# Minibinder mutations against 1-acyl-sn-glycerol-3-phosphate acyltransferase

The target is 1-acyl-sn-glycerol-3-phosphate acyltransferase from Bacillota.

Target sequence: MFYRLCRGLFRILFTFLCRWEIEGLQNVPEKGPVLIIANHISNWDPIVVGSALKRQVHFMAKQELFKIPVLSLIIKALGAFPVDRQRVDRAAIRRALELLENGKVVCIFPEGTRSKSGELLAPNSGAAYLALKSGAPVCPVALLGTDHIFSRGCFRKFRVRIGPLLDLRGQDRRDYQQVAFLMMEKIRELFSSSAQISRNLFSPAENTIKEKKGIG

Starting binder: MTEEEKEMEKLFKAAERDLKEYGKSPDDRFLYLSIFLVILIFGLLRNPGSFELYAKFFAEFMAAYEEAAKQ

The two are predicted to dock like this:
Amino acid sequence: MFYRLCRGLFRILFTFLCRWEIEGLQNVPEKGPVLIIANHISNWDPIVVGSALKRQVHFMAKQELFKIPVLSLIIKALGAFPVDRQRVDRAAIRRALELLENGKVVCIFPEGTRSKSGELLAPNSGAAYLALKSGAPVCPVALLGTDHIFSRGCFRKFRVRIGPLLDLRGQDRRDYQQVAFLMMEKIRELFSSSAQISRNLFSPAENTIKEKKGIG
Amino acid sequence: MTEEEKEMEKLFKAAERDLKEYGKSPDDRFLYLSIFLVILIFGLLRNPGSFELYAKFFAEFMAAYEEAAKQ
């Protein structure tokens, strides 16, 4: 009940105040396991993804968020569980695999941290490990503008773009980093129809080059 | 106060503390305001008779919100 209330109230807020736009909801299977992979630019992002999808989404969220009492209550009610991003967190991975084995929806942010610049960061291999180990369908999601939902005294529009399921067949299952880069590339492709948003190509982690912004 | 009202008071006061400590940007302050409103609506759906008490906590939260926004 609390999950449905939270989702409903945030959907009302996003619809009437932020005028959010959701594309590609039909790409998420109605039943069975799904691994959602999304970029991460805001503390809002778990709530945005959880509110956008029709199915309850279980998030791997950094454990520091679970030390914030009221935020942790809300994100737990929405399905989040903690992960230690500074070390291999076997319990969080096992929990995610268990949820996927039980036909649930799990969301992971392959970047491992929130991008402060709005640019996509280099991924870690955790998302690739979950995808390959579980065998679950992988659904890329791009979050655009969730880092400035309320700015300059106004509510701002943001977008959720849900891409088609990824085909990971033929990928080397022992090269998790290569699969993780493929996942980030698929998220980046969802940004292509919004070239005006993609204004910078380098990352704070110094793993990417940067500039702008030709559409290719 | 009833037991439910005591539990809700803890949540409202925790939300106020989270706002003061983590509400550094306008987006984050609005996030905590939105969370407070969700908790408030949940509490009122379960116990409408607590409206005056919960409205007092909302007023306290809004005072903290306005103070945080001055930074």
């Amino acid at each position: 009940m609390f999950y449905r209330l939270c989702r409903g109230l945030f959907r009302i807020l996003f619809t009437f105040l932020c005028r959010w736009e959701i594309e590609g909801l039909q790409n998420v299977p109605e039943k069975g396991p799904v691994l959602i992979i999304a970029n991460h630019i805001s503390n809002w992002d778990p709530i945005v993804v959880g509110s956008a999808l029709k199915r309850q989404v279980h998030f791997m969220a950094k454990q520091e968020l679970f030390k914030i009492p009221v935020l942790s209550l809300i994100i737990k009610a929405l399905g989040a569980f903690p992960v230690d991003r500074q070390r291999v967190d076997r319990a969080a991975i096992r929990r995610a695999l268990e949820l996927l084995e039980n036909g649930k929806v799990v969301c992971i942010f392959p970047e491992g941290t929130r991008s402060k610049s709005g640019e996509l960061l280099a991924p870690n291999s955790g998302a690739a490990y979950l995808a390959l180990k579980s065998g679950a369908p992988v659904c890329p999601v791009a979050l655009l503008g969730t880092d400035h939902i309320f700015s300059r005294g106004c509510f701002r529009k943001f977008r959720v773009r849900i891409g088609p399921l990824l085909d990971l067949r033929g990928q080397d299952r022992r090269d998790y980093q290569q699969v993780a880069f493929l996942m980030m590339e698929k998220i980046r492709e969802l940004f292509s129809s919004s070239a005006q948003i993609s204004r910078n190509l380098f990352s704070p982690a110094e793993n990417t080059i940067k500039e702008k912004k030709g559409i290719g | 106060m009833t037991e439910e009202e005591k539990e809700m008071e803890k949540l409202f006061k925790a939300a106020e503390r989270d706002l003061k400590e983590y509400g550094k940007s306008p987006d984050d302050r609005f996030l905590y305001l939105s969370i407070f409103l969700v908790i408030l609506i949940f509490g009122l759906l379960r116990n409408p008779g607590s409206f005056e008490l919960y409205a007092k906590f909302f007023a306290e939260f809004m005072a903290a919100y306005e103070e945080a926004a001055k930074q």

All structures here, and all verdicts on whether a mutation helps, harms or leaves binding alone, are computed rather than measured.

## Design 1: D27Y/F42A

D27Y/F42A is expected to be a weaker binder than the template (the best design so far, here the starting binder). Both positions lie on binder helix 2. D27 hydrogen bonds to the backbone of the target's H148, I149 and F150, while F42 rests against target F2 and L5. Tyrosine may be too bulky for that loop and alanine too short for the hydrophobic patch, but the variant cannot be placed reliably and either mutation could be responsible.

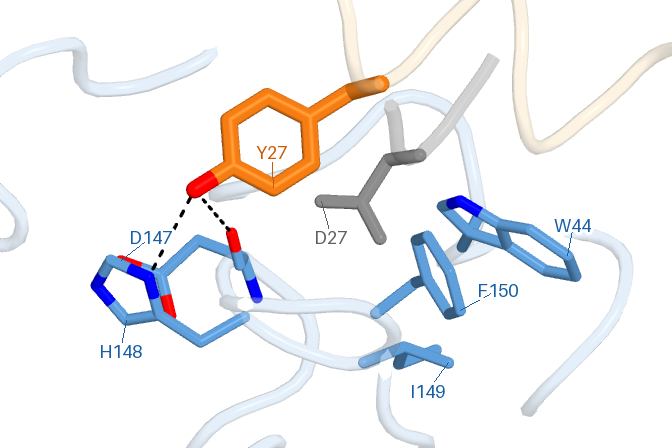
D27Y near target W44 and D147 to F150, with the old side chain in gray, the new one in orange and target residues in blue. Each close-up shows one of several predicted models, with close polar atoms joined by dashes; the discussion ignores those that don't recur across predictions.

## Design 2: Y22W

With Y22W, predicted binding is about unchanged, and the template stays. Y22, on binder helix 1, lies against the target's loop residue I68. Tryptophan could plausibly cover the same side chain, though its modelled position is too uncertain to tell.

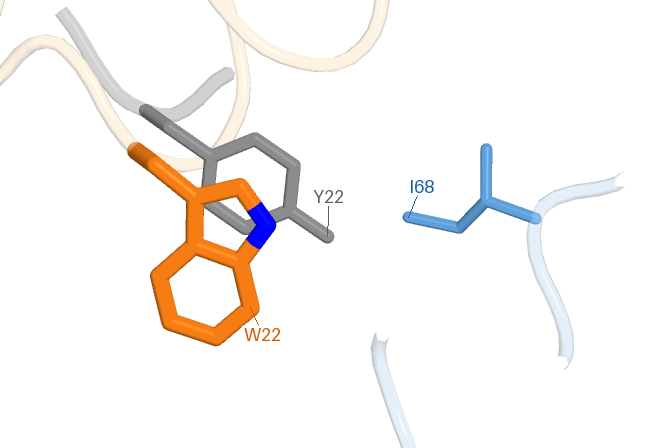
Y22W beside target I68.

## Design 3: D18W

A weaker binder is expected from D18W. In the template, D18 on helix 1 touches target I68 and hydrogen bonds to the backbone of target V70, near the start of a helix. Exposed backbone NH groups at helix starts suit a carboxylate, which tryptophan cannot imitate. That is a likely cause, although no dependable structure emerges.

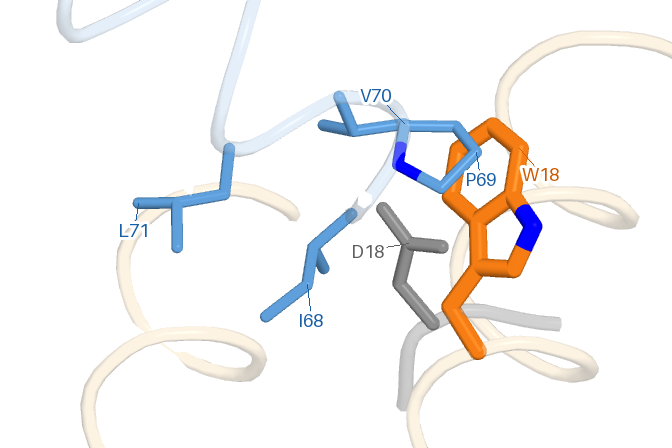
D18W with target I68, P69, V70 and L71.

## Design 4: I35L/I41V

I35L/I41V is expected to be a stronger binder and becomes the template. Both helix 2 residues keep their partners: L35 sits against target L71 and I74, and V41 against target L9. Binder V38 gains a contact with target I74, while the backbone of binder D27 loses a hydrogen bond to target W44. The reshaped aliphatic side chains may let the helix settle better on this hydrophobic surface, but the contacts explain little, and neither mutation can be credited alone.

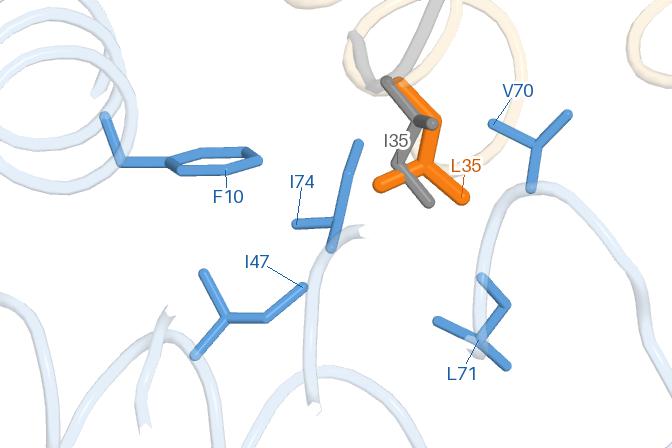
I35L among target F10, I47, V70, L71 and I74.

## Design 5: A14P/D28N

For A14P/D28N, the prediction is a much weaker binder. Binder A14 only grazes target P69 and V70, and binder D28 has little contact with target N43, so few direct interactions are at stake. Proline within helix 1 removes a backbone hydrogen bond and may distort the helix. It is the likelier culprit, but the pair is not separated and the complex is poorly defined.

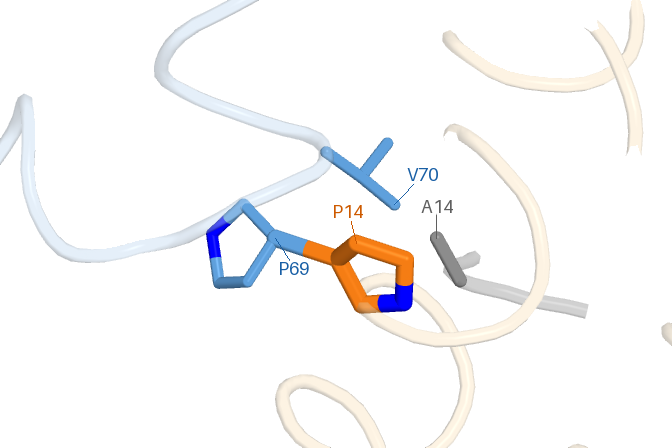
A14P next to target P69 and V70.

## Design 6: D18F

D18F is expected to bind much more weakly than the template. Phenylalanine cannot make the hydrogen bond from binder D18 to the target's V70 backbone, and the model finds no convincing arrangement for the variant. As with tryptophan, an aromatic ring seems a poor trade for the carboxylate, despite the hydrophobic target side chains nearby.

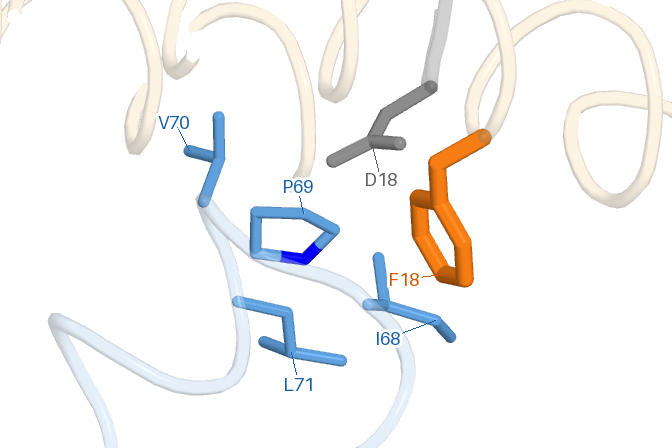
D18F with target I68, P69, V70 and L71.

## Design 7: D18F/F42Y

Combining D18F with F42Y gives what is expected to be a weaker binder. The hydrogen-bonding group at binder position 18 is again gone, and F42Y adds a hydroxyl to the ring that meets target F2 and L5. The drop is smaller than for D18F alone, but without a trustworthy structure the contacts cannot say why.

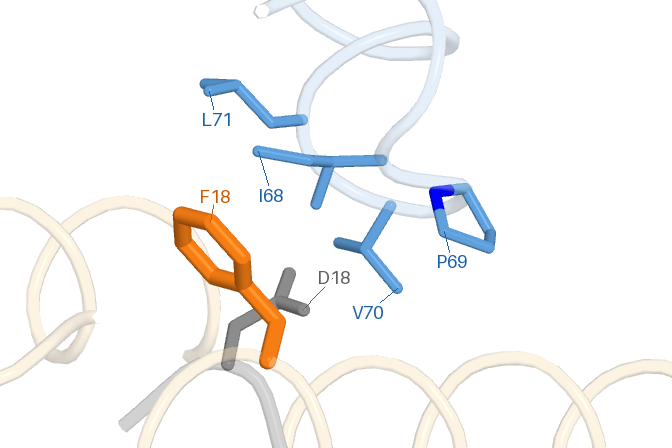
D18F, from the D18F/F42Y design, beside target I68 to L71.

## Design 8: D18F/S34Y

Predicted binding falls sharply with D18F/S34Y. S34, on binder helix 2, sits at the edge of contact with target F10, L13 and W44. Tyrosine might fill that space or overcrowd it, and the uncertain model does not settle which. D18F already causes a large loss alone, so all this shows is that S34Y does not rescue it.

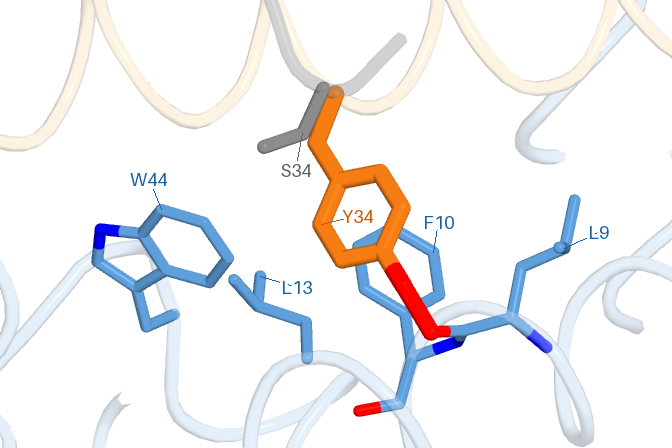
S34Y facing target L9, F10, L13 and W44.

## Design 9: A15M

The A15M variant is expected to be a weaker binder. A15, on helix 1, lies directly against target V70. A methyl group allows a close approach, whereas methionine may push the helix away, though there is no reliable structure to confirm a clash.

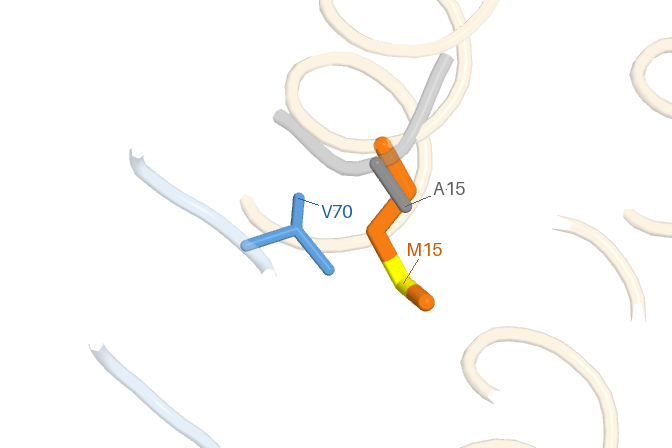
A15M opposite target V70.

## Design 10: F30L/S34R

A much weaker binder is expected when F30L and S34R are combined. F30, on binder helix 2, nestles among target L13, W44, I149, F150 and F155. Leucine offers this largely aromatic pocket less surface, while arginine at 34 brings a long, charged side chain toward target F10, L13 and W44. Either could account for the loss, and the variant's own placement is unresolved.

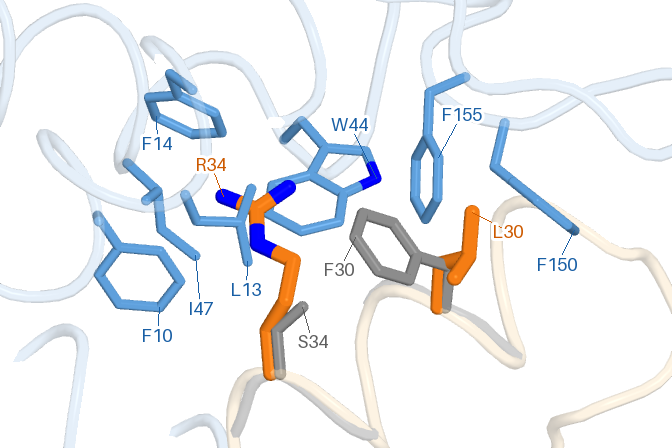
F30L/S34R laid onto the template's pose, with target F10, L13, F14, W44, I47, F150 and F155.

## Design 11: Y22H

Y22H is expected to bind about as well as the template and is not carried forward. Histidine keeps the contact with target I68, and the backbone of binder D27 regains its hydrogen bond to target W44 without evident benefit. With tyrosine, tryptophan and histidine faring alike, position 22 appears indifferent to which ring it carries.

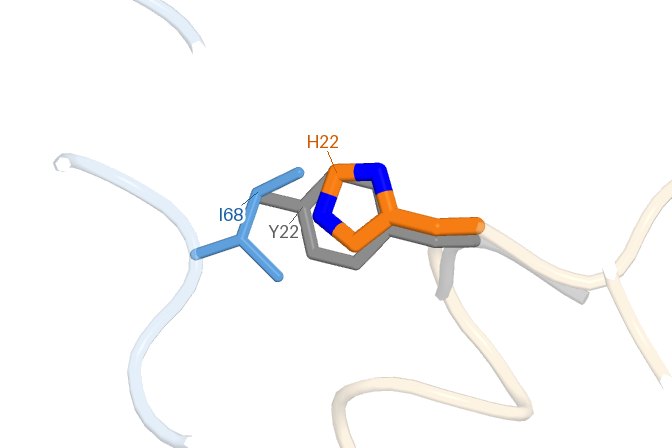
Y22H beside target I68.

## Design 12: D27F/L35W

The D27F/L35W design is expected to be a far weaker binder. In the template, binder D27 hydrogen bonds to target W44 and to the backbone of target I149 and F150, which a phenylalanine side chain cannot do. Tryptophan may also be too large for the place binder L35 occupies against target L71 and I74. No credible complex is predicted, and the two effects cannot be separated.

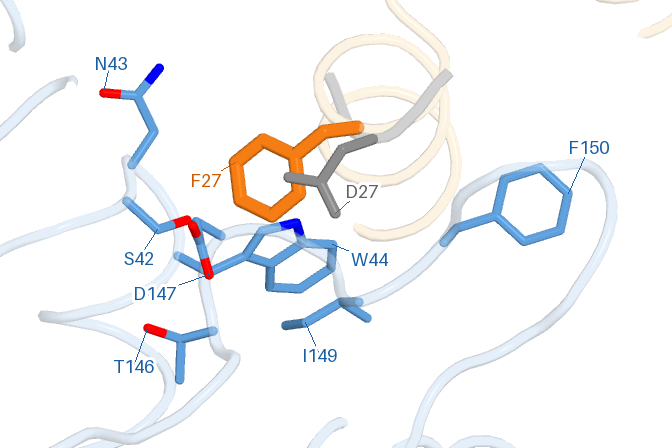
D27F laid onto the template's pose, with target S42, N43, W44, T146, D147, I149 and F150.

## Design 13: D27N

D27N is expected to be a much stronger binder, and it becomes the template. Like aspartate, N27 bonds to the backbone of target I149 and F150. It adds hydrogen bonds to target S42 and the backbone of target T146 and D147, and leans on D147 and H148. Its own backbone bonds to target W44 and F150, and binder L31 picks up a contact with target N43.

The likely reason is that an amide both donates and accepts hydrogen bonds. At nearly the same size as aspartate, it can satisfy backbone carbonyls as well as NH groups, and it avoids a negative charge near target D147.

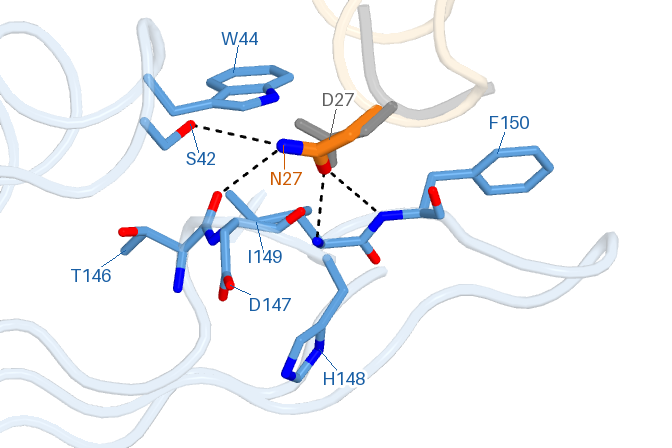
D27N with target S42, W44 and the loop from T146 to F150.

## Design 14: L35A

Trimming the side chain with L35A yields an expected weaker binder. Binder L35 is seated against target L71 and I74, whereas alanine only brushes target V70 and I74. The loss probably reflects a gap left in the hydrophobic interface.

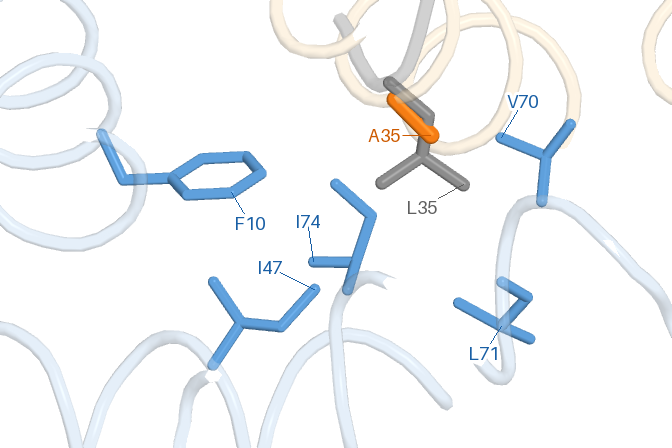
L35A among target F10, I47, V70, L71 and I74.

## Design 15: L45I

No real change in binding is expected from L45I, so the template keeps leucine. Both side chains meet target L5 from binder helix 2. This contact seems to accept either branching pattern.

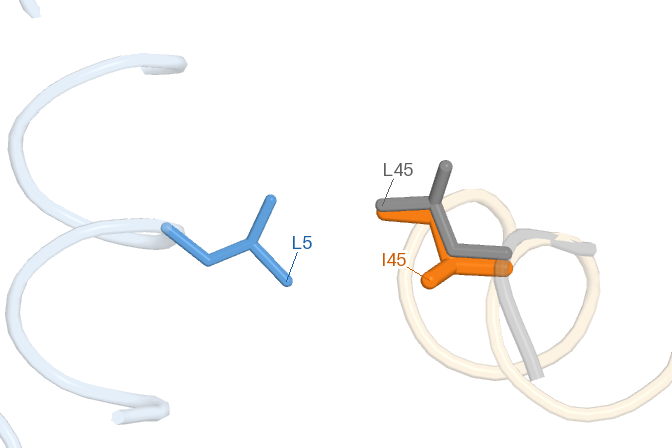
L45I against target L5.

## Design 16: D28E

D28E leaves predicted binding roughly where it was and is not adopted. Either acid at binder position 28 makes only marginal contact with target N43, so the extra length appears to find no use. Binder N27 gains a hydrogen bond to target W44, with no clear effect on the outcome.

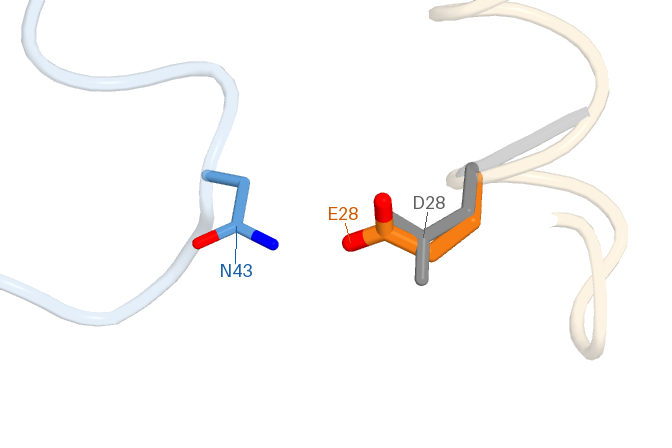
D28E near target N43.

## Design 17: D18E

With D18E, the design is expected to be a stronger binder and takes over as the template. E18 keeps the contact with target I68 and the hydrogen bond to the V70 backbone. It adds a bond to the backbone of target L71 and lies along target P69 and V70. The extra methylene apparently lets the carboxylate cap the start of this target helix more fully, a role neither aromatic replacement could fill.

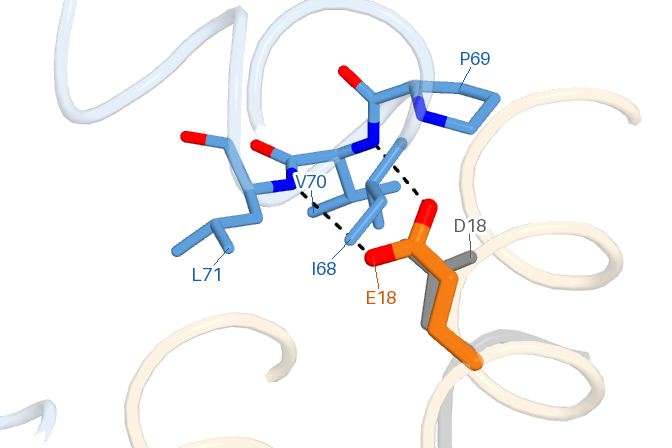
D18E with target I68, P69, V70 and L71.

## Design 18: F30E

F30E is expected to be a much weaker binder. It removes the ring that contacts target L13, W44, I149, F150 and F155, and the variant has no well-defined placement. Losing that packing and putting a charge in a hydrophobic pocket probably both contribute.

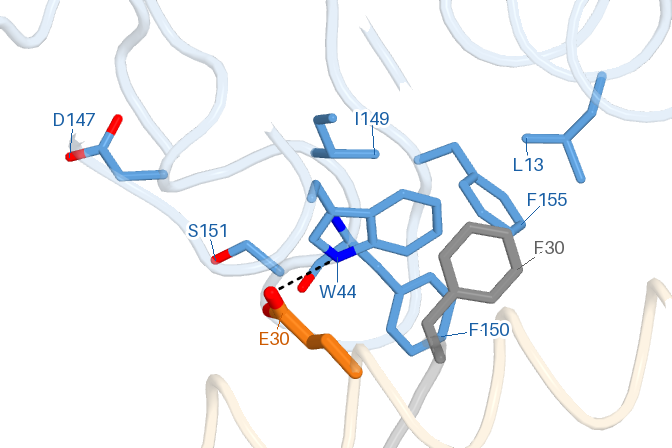
F30E with target L13, W44, D147, I149, F150, S151 and F155.

## Final design

The best design overall is design 17, which carries D18E/D27N/I35L/I41V. It is expected to be a much stronger binder than the starting sequence, and its interface is predicted with confidence.

Final binder: MTEEEKEMEKLFKAAERELKEYGKSPNDRFLYLSLFLVILVFGLLRNPGSFELYAKFFAEFMAAYEEAAKQ

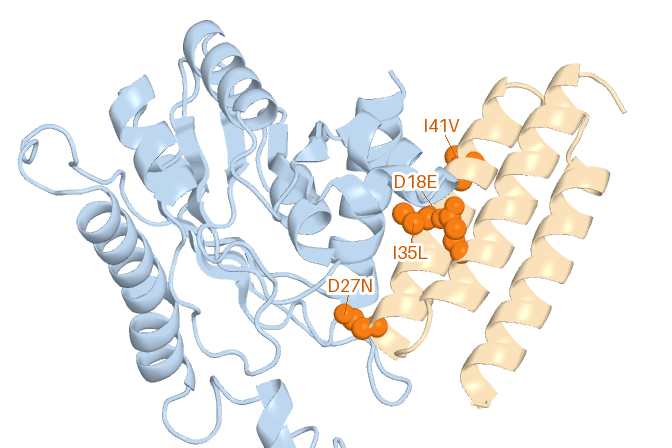
The whole final complex, with the target in pale blue, the binder in pale orange and side chains that differ from the start as orange spheres.

## What this target wants from a binder

The predictions favor a hydrophobic binder face with two well-fitted polar anchors. At binder position 27 they favor asparagine, whose amide bonds to target S42 and the backbone of the T146 to F150 loop. At position 18 they favor glutamate, which reaches the backbone of target V70 and L71.

On helix 2, the favored designs keep F30 in the pocket formed by target L13, W44, I149, F150 and F155, and a medium aliphatic side chain such as L35 against target L71 and I74. Binder V38, V41, F42 and L45 extend the hydrophobic face over target F2, L5, L9 and F10. On helix 1, a small residue at 15 suits the approach to target V70. Position 22 tolerates several rings, 28 either acid, and 45 leucine or isoleucine.

The predictions argue against aromatics at 18, an acid at 30, methionine at 15 and alanine at 35. Aromatics at 27, proline at 14, large residues at 34, tryptophan at 35 and alanine at 42 also look risky, but each appears only alongside another mutation.